Mutating a nanobody against a Paenibacillus PepSY domain

Target, a PepSY domain-containing protein from Paenibacillus (possibly one domain of it): MSELRKEVTEEEVKQIALQHIAQNPSNTFNYHFMSINKSINRYPCWSVIFETRTFNGDLVDGPLVLGIDEYGEIIFIG

Starting nanobody: QVQLQESGGGLVQAGGSLRLSCAVSGSISSIGLMDWYRQAPGKQRELVASLFVLGKIKYADSVKGRFTITRDNAKNTVYLQMNSLKPEDTAVYYCHALGLSRGENYIPVDYWGQGTQVTVSS

In silico complex, binder last:
């Protein structure tokens, strides 16, 4: 039985997140990929975490997080 | 802690309209996907409308063209405008949102309101 819809892979999720960052640059911060996790809570999704740095390279408290569902839709930015 | 409070439910005759509100309060650092669900007696909870963080909107087929989801960012409030109501729309309507956990790993977390009753009489 063929699948009607494919779930995204971890690599596809990473690429979706990287493309979003590239298309939405900050005038204040650089974002650098830090980690990617699959959530085990009630709302299954991937969390792609980017560390935030000033243009001097100083680490800023609080990363940028993209939540991406199992079909590749961005469902959280924070 | 994030809290969701629905309002705007009530009794209305078929063909009428209601507007539901979902006010988001508490420590609102980030809110992502926001949805409306409904549950009629004896039935499974079903998704009604979704407002995605980048603005994409999805509706259940049963409500397309009759219901509209919108957001007022200044008030941290999501609305569901329900027009041309039918007895089949009778249900408890629940607001749902994804928020960000303040702990390590910054994991998205579900938040649910308590629900608001909508009753459509024939």
């Amino acid at each position: 039985m063929s699948e009607l819809r494919k779930e995204v892979t971890e690599e596809e999720v990473k690429q979706i997140a990287l493309q979003h960052i590239a298309q939405n640059p900050s005038n204040t911060f650089n974002y650098h990929f830090m980690s990617i996790n699959k959530s085990i809570n009630r709302y299954p999704c991937w969390s792609v975490i980017f560390e935030t740095r000033t243009f001097n390279g100083d680490l800023v408290d609080g990363p940028l997080v993209l939540g991406i569902d199992e079909y590749g839709e961005i469902i959280f930015i924070g | 802690q994030v809290q969701l409070q629905e309002s705007g439910g009530g009794l209305v005759q078929a063909g009428g309209s209601l507007r539901l509100s979902c006010a988001v309060s508490g420590s609102i650092s980030s809110i992502g996907l926001m949805d409306w669900y409904r549950q009629a007696p004896g039935k499974q909870r079903e998704l009604v409308a979704s407002l995605f963080v980048l603005g994409k909107i999805k509706y259940a087929d049963s409500v397309k063209g009759r219901f509209t989801i919108t957001r007022d960012n200044a008030k941290n409030t999501v609305y569901l405008q329900m027009n041309s109501l039918k007895p089949e729309d009778t249900a408890v309507y629940y607001c749902h949102a994804l928020g960000l956990s303040r702990g390590e790993n910054y994991i998205p977390v579900d938040y649910w309101g308590q629900g608001t009753q909508v009753t459509v009489s024939s």

The site lay mainly on the target's strands and adjoining loops. The nanobody's CDR1 and CDR2 met the stretch from E73 to I77, including a backbone hydrogen bond to I75, while CDR3 reached Y43, C45, P63 and V65. Numbering is sequential along each chain and follows no antibody scheme.

All structures and binding effects here were predicted by computer, and none was measured. Each round mutated the incumbent, the best nanobody so far, and was judged against it. Mutations came in pairs, so neither can be credited alone.

1. G32M+L33F changed neighbors in CDR1. G32 had grazed target I75 and F76, while L33 had packed against target Y43 and I75 and made the backbone bond to I75. The predicted effect was to reduce binding. The variant had no reliable pose, and added bulk may have crowded that backbone pairing.

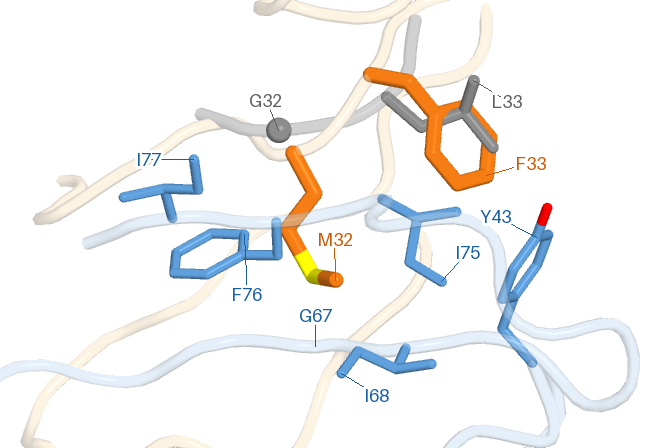
G32M+L33F overlaid on the earlier pose near target Y43, I75 and F76, with old side chains gray, new ones orange and target residues blue. Only one of the repeated predictions is pictured each time, with dashes for its possible hydrogen bonds; only those that persist from model to model count as bonds in the text.

2. L33P+V109P replaced the same leucine and a CDR3 valine with no steady target contact. We would expect binding far weaker than the incumbent's. No convincing complex emerged. Proline lacks an amide hydrogen and restricts the backbone, so it may have disrupted pairing with target I75 or bent CDR3.

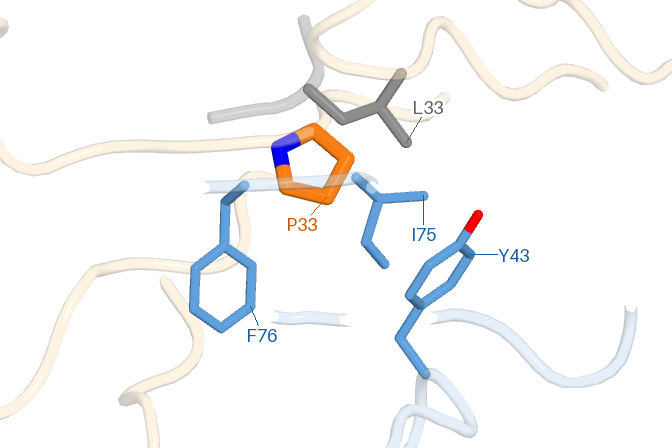
L33P beside target Y43, I75 and F76.

3. F52Y+D110E altered a CDR2 ring that lay on target E73 and I75, and a CDR3 aspartate that brushed target R42 and Y43. The pair improved predicted binding and was carried forward. Y52 kept the ring's contacts, and E110 now packed against Y43. Glutamate's extra reach may have helped, as may a hydroxyl at the polar edge of the patch.

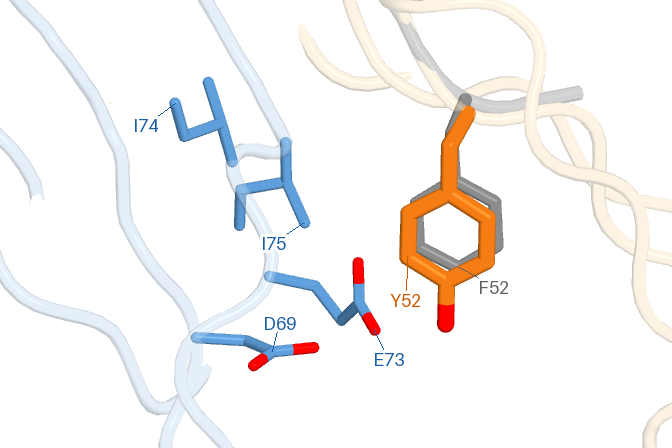
F52Y with target D69, E73, I74 and I75.

4. Y52R+Y106A replaced the tyrosine on target E73 and I75, and a CDR3 tyrosine that covered target I49, P63 and V65 and made a backbone hydrogen bond to S47. The modelled hold became far looser, and the nanobody could not be placed with confidence. Losing both rings probably cost too much nonpolar packing, whatever attraction arginine offered E73.

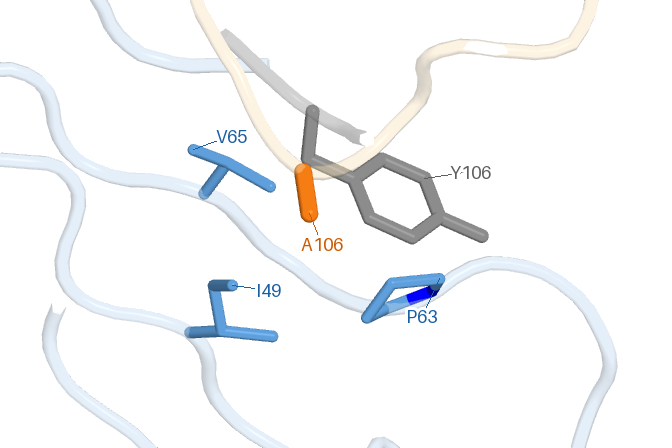
Y106A near target I49, P63 and V65.

5. L98D+R102Q changed CDR3's L98, which rested on target Y43 and I75, and R102, which had no regular partner. The computed effect was a large reduction in binding. The pose was uncertain, but burying a carboxylate against those nonpolar surfaces would likely be costly.

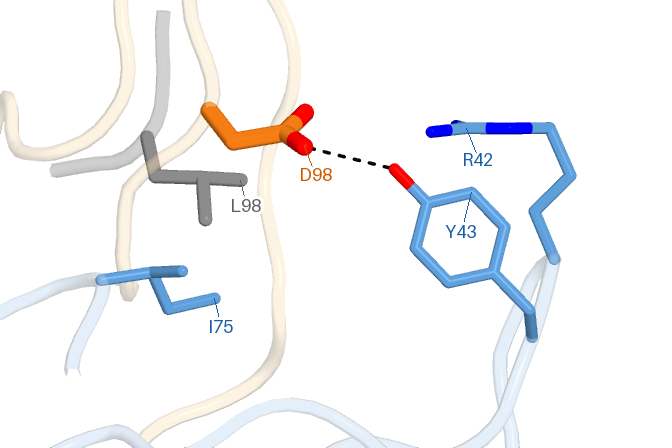
L98D near target R42, Y43 and I75.

6. Y52S+L98G shrank two residues that shared target I75, with Y52 also touching E73 and L98 touching Y43. We would expect much weaker binding. No dependable pose was found, plausibly because serine and glycine left I75 poorly covered.

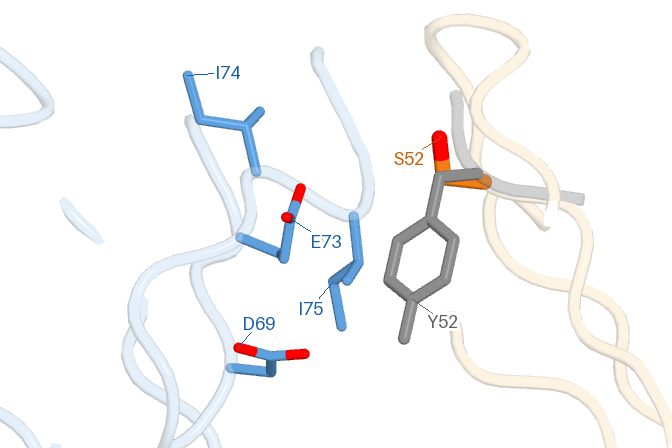
Y52S with target D69, E73, I74 and I75.

7. L98M+L100N changed the leucine on target Y43 and I75 and another CDR3 leucine on target V65 and F76. The pair had essentially no effect on predicted binding, and the incumbent stayed. M98 kept both contacts, N100 kept only F76, and nanobody K58 gained a salt bridge to target E73. Methionine seemed a reasonable stand-in for leucine, though gains and losses may have cancelled.

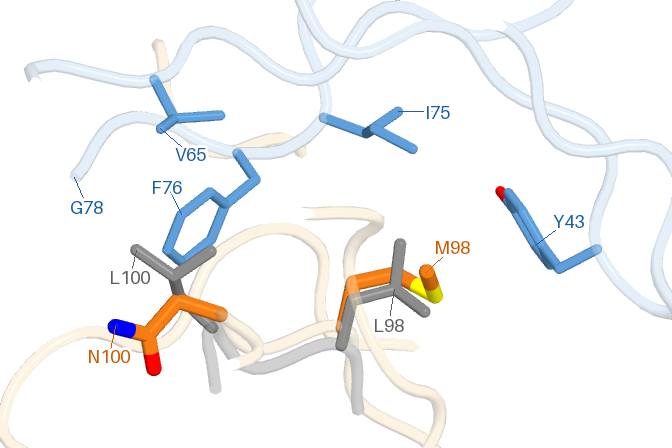
L98M+L100N among target Y43, V65, I75, F76 and G78.

8. I31S+I107G trimmed two isoleucines, one in CDR1 skimming target F76 and one in CDR3 skimming target S39, N41 and S47. The predicted hold tightened, making this the incumbent. S31 formed a backbone hydrogen bond with target I77, and G107 lightly touched S47 and F76, although nanobody L54 lost its packing on I77 in this model. Shedding poorly used bulk may have let the backbones settle closer.

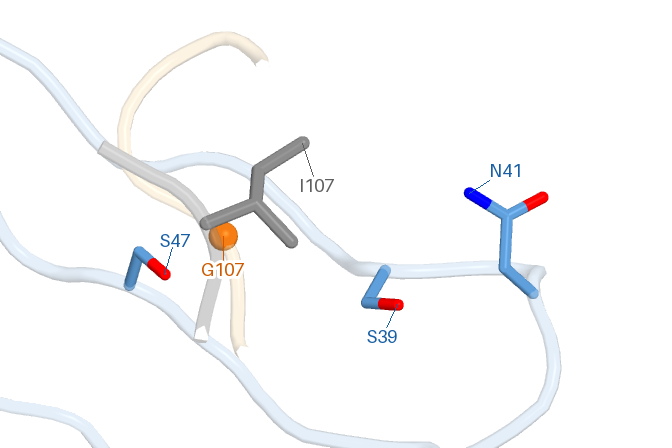
I107G near target S39, N41 and S47.

9. S101D+E104S changed two CDR3 residues with no consistent target contact. The predicted effect was to improve binding, and both were kept. D101 just reached target R42, S104 hydrogen-bonded to it, and nanobody R102 gained a hydrogen bond to the backbone of target G78. A short polar group, with a negative charge nearby, probably suited R42.

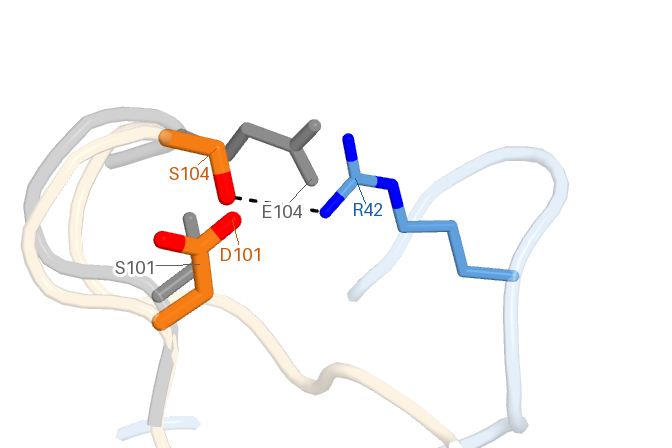
S101D+E104S beside target R42.

10. Y106R+E110Q replaced the tyrosine over target I49, P63 and V65 and the glutamate against target Y43. We would expect far weaker binding. Q110 still packed on Y43, but R106 found no steady partner. Despite some new contacts elsewhere, nanobody L33 lost packing on target I75 and L100 on V65. Arginine was probably a poor cover for the tyrosine's nonpolar patch.

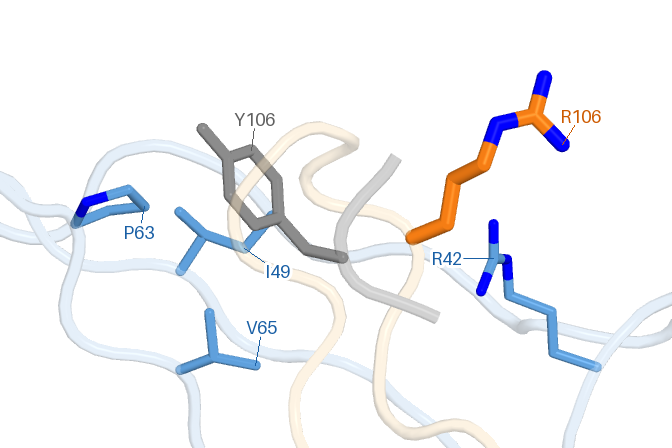
Y106R with target R42, I49, P63 and V65.

11. L54W+G99I enlarged a CDR2 leucine, which in the incumbent again lay against target I77 as well as H20 and I74, and a CDR3 glycine grazing target F76. The pair severely impaired predicted binding. W54 kept H20 and I74 but not I77, I99 made no lasting contact, and nanobody V53 came off target I74. The ring may have displaced CDR2, or CDR3 may have needed glycine's flexibility.

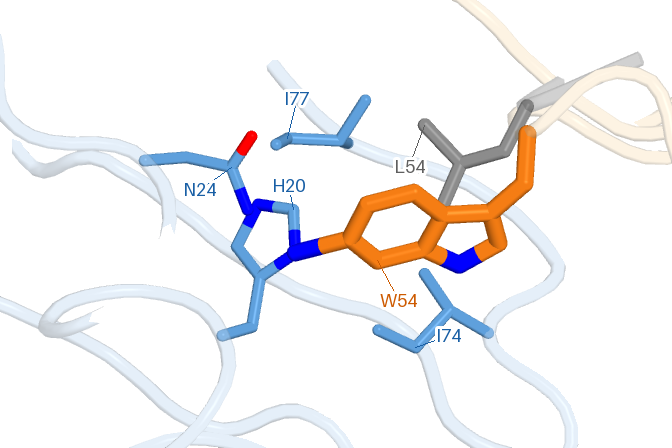
L54W near target H20, N24, I74 and I77.

12. S31V+Y52K changed the serine whose backbone bonded to target I77 and the tyrosine on target E73 and I75. The computed hold was much looser. V31 lost steady contact, and K52 only brushed E73. A branched residue at 31 may have hindered the backbone pairing, while lysine's favorable charge apparently could not replace a ring.

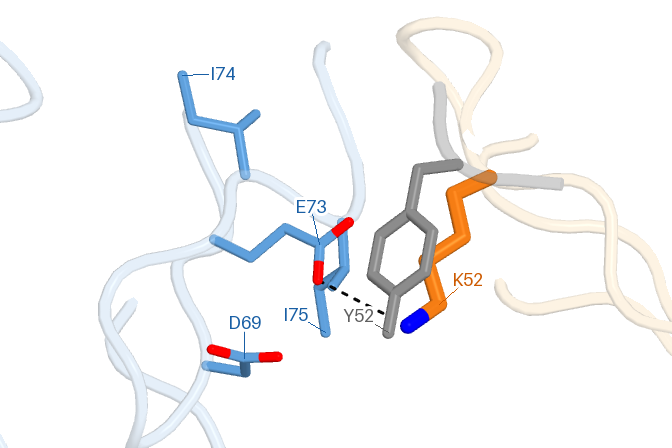
Y52K with target D69, E73, I74 and I75.

13. G32S+P108R changed the glycine near target I75 and F76, and a CDR3 proline nestled against target S39, R42, Y43 and C45, its backbone hydrogen-bonded to R42. The predicted effect was a sharp drop in binding. S32 touched much as glycine had. R108 packed on Y43, C45 and F76 and bonded to Y43's backbone, but lost S39 and R42. Nanobody E110 traded Y43 packing for a salt bridge to R42, while V53 and L54 left target I74. Proline's compact, rigid shape may have helped seat the whole nanobody.

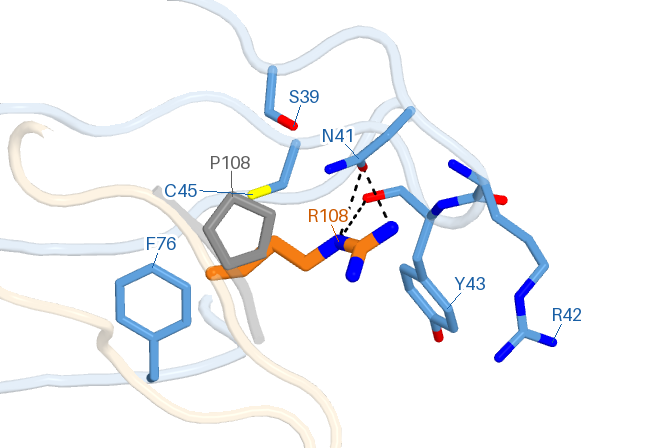
P108R among target S39, R42, Y43, C45 and F76.

14. L54Y+E110V replaced the leucine on target H20, I74 and I77 and the glutamate on target Y43. We would expect weaker binding. Y54 added a hydrogen bond to H20 but lost I77, and V110 only grazed R42 and Y43. As in the tryptophan variant, nanobody V53 left I74, suggesting that a ring at 54 fitted poorly.

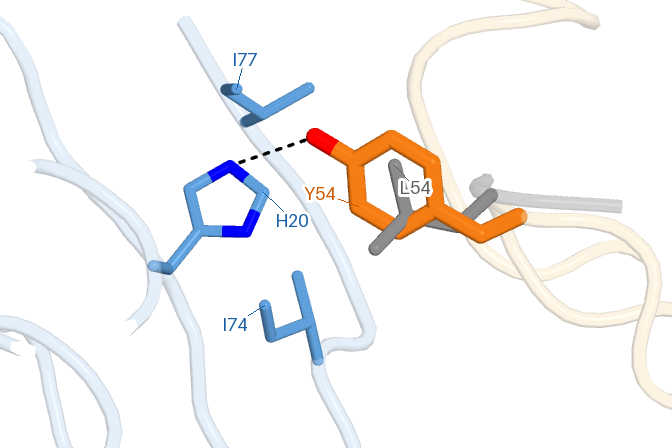
L54Y beside target H20, I74 and I77.

15. Y52G+L98M revisited the tyrosine on target E73 and I75 and the leucine on target Y43 and I75. The pair greatly impaired modelled binding. G52 had no steady contact, M98 kept only Y43, and nanobody K56 lost packing on E73. Since methionine had been tolerated in round 7, with a different partner mutation, the missing ring was the likelier cause.

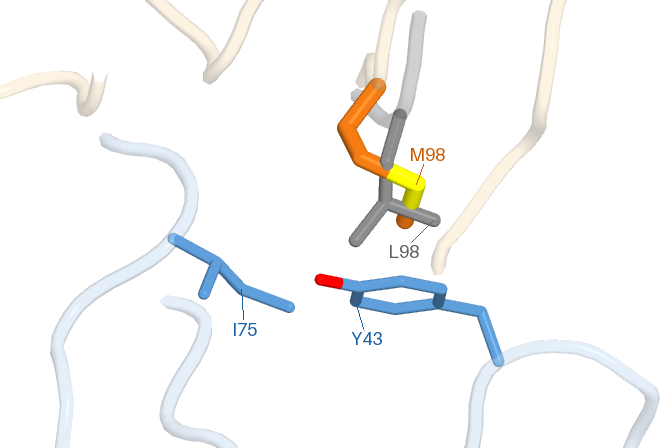
L98M beside target Y43 and I75.

16. R102T+S104G replaced an arginine, by then hydrogen-bonded to the backbone of target P63 and G78, and the serine bonded to target R42. The predicted hold loosened. Neither new residue kept a steady contact, probably because threonine lacked the reach and glycine the hydroxyl.

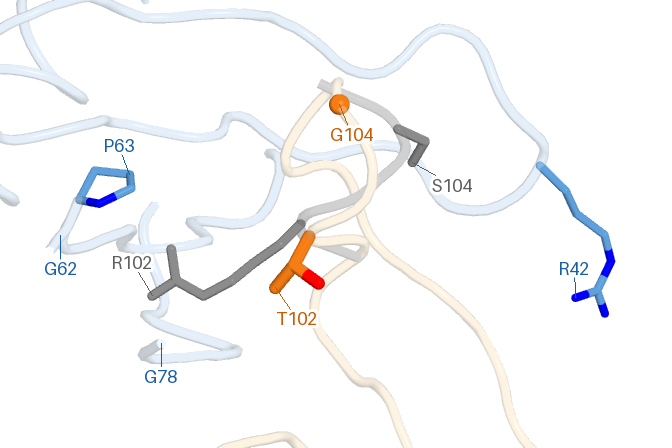
R102T+S104G near target R42, G62, P63 and G78.

17. L98A+Y106H shrank the leucine on target Y43 and I75 and the tyrosine on target I49, P63 and V65. The computed effect was to reduce binding greatly. A98 retained only Y43, and H106 only P63, without the backbone bond to target S47. Both seemed too small for their patches, and histidine perhaps too polar.

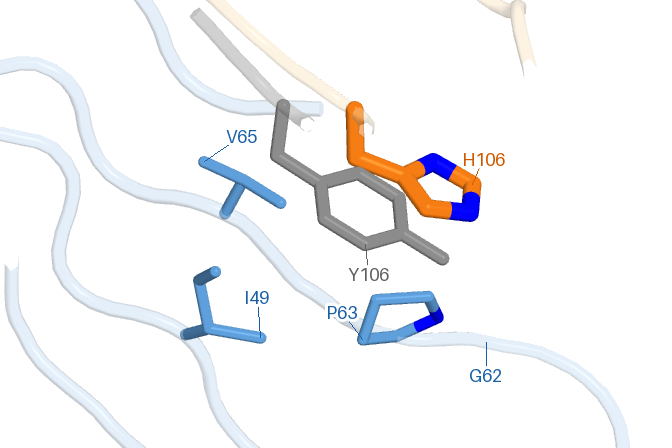
Y106H with target I49, G62, P63 and V65.

18. L33T+N105R changed the leucine that packed on and backbone-bonded to target I75, and a CDR3 asparagine barely reaching target N37. We would expect much weaker binding. T33 kept those contacts and added a hydrogen bond to I75's backbone, while R105 brushed target I49. The local contacts did not explain the loss. However, nanobody R102 lost its bonds to target P63 and G78, and L100 left V65, suggesting that CDR3 had shifted.

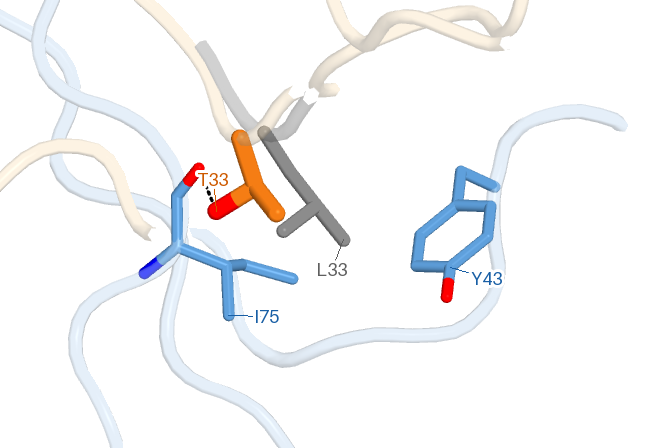
L33T beside target Y43 and I75.

The best design overall came from round 9 and carried I31S+F52Y+S101D+E104S+I107G+D110E. It had a confidently modelled interface and was predicted to bind far better than the starting nanobody.

Final nanobody: QVQLQESGGGLVQAGGSLRLSCAVSGSISSSGLMDWYRQAPGKQRELVASLYVLGKIKYADSVKGRFTITRDNAKNTVYLQMNSLKPEDTAVYYCHALGLDRGSNYGPVEYWGQGTQVTVSS

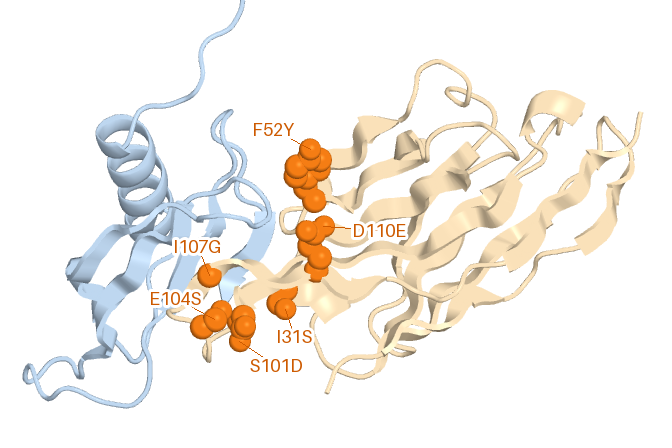
The final complex, with the target pale blue, the nanobody pale orange and side chains that differ from the start as orange spheres.

The predictions favor a binder that pairs its backbone with target I75 and I77 and covers the surrounding nonpolar surface. In the nanobody, that meant small residues at 31 and 32, leucine at 33, an aromatic ring at 52, and aliphatic V53 and L54, with K56 forming a salt bridge to target E73. In CDR3, they favor leucine or possibly methionine at 98 over target Y43 and I75, tyrosine at 106 over target I49, P63 and V65, and proline at 108 against the target's R42 loop. Position 100 appeared more forgiving. At the rim, they favor nanobody R102 reaching the target backbone, D101 and S104 near target R42, a small residue at 107, and E110 against target Y43.

With the caution that every mutation had a partner, the predictions argue against small or charged residues at 52, 98 and 106, rings at 54, and replacing L33 or P108. An added hydrogen bond or salt bridge did not rescue variants that gave up packing elsewhere.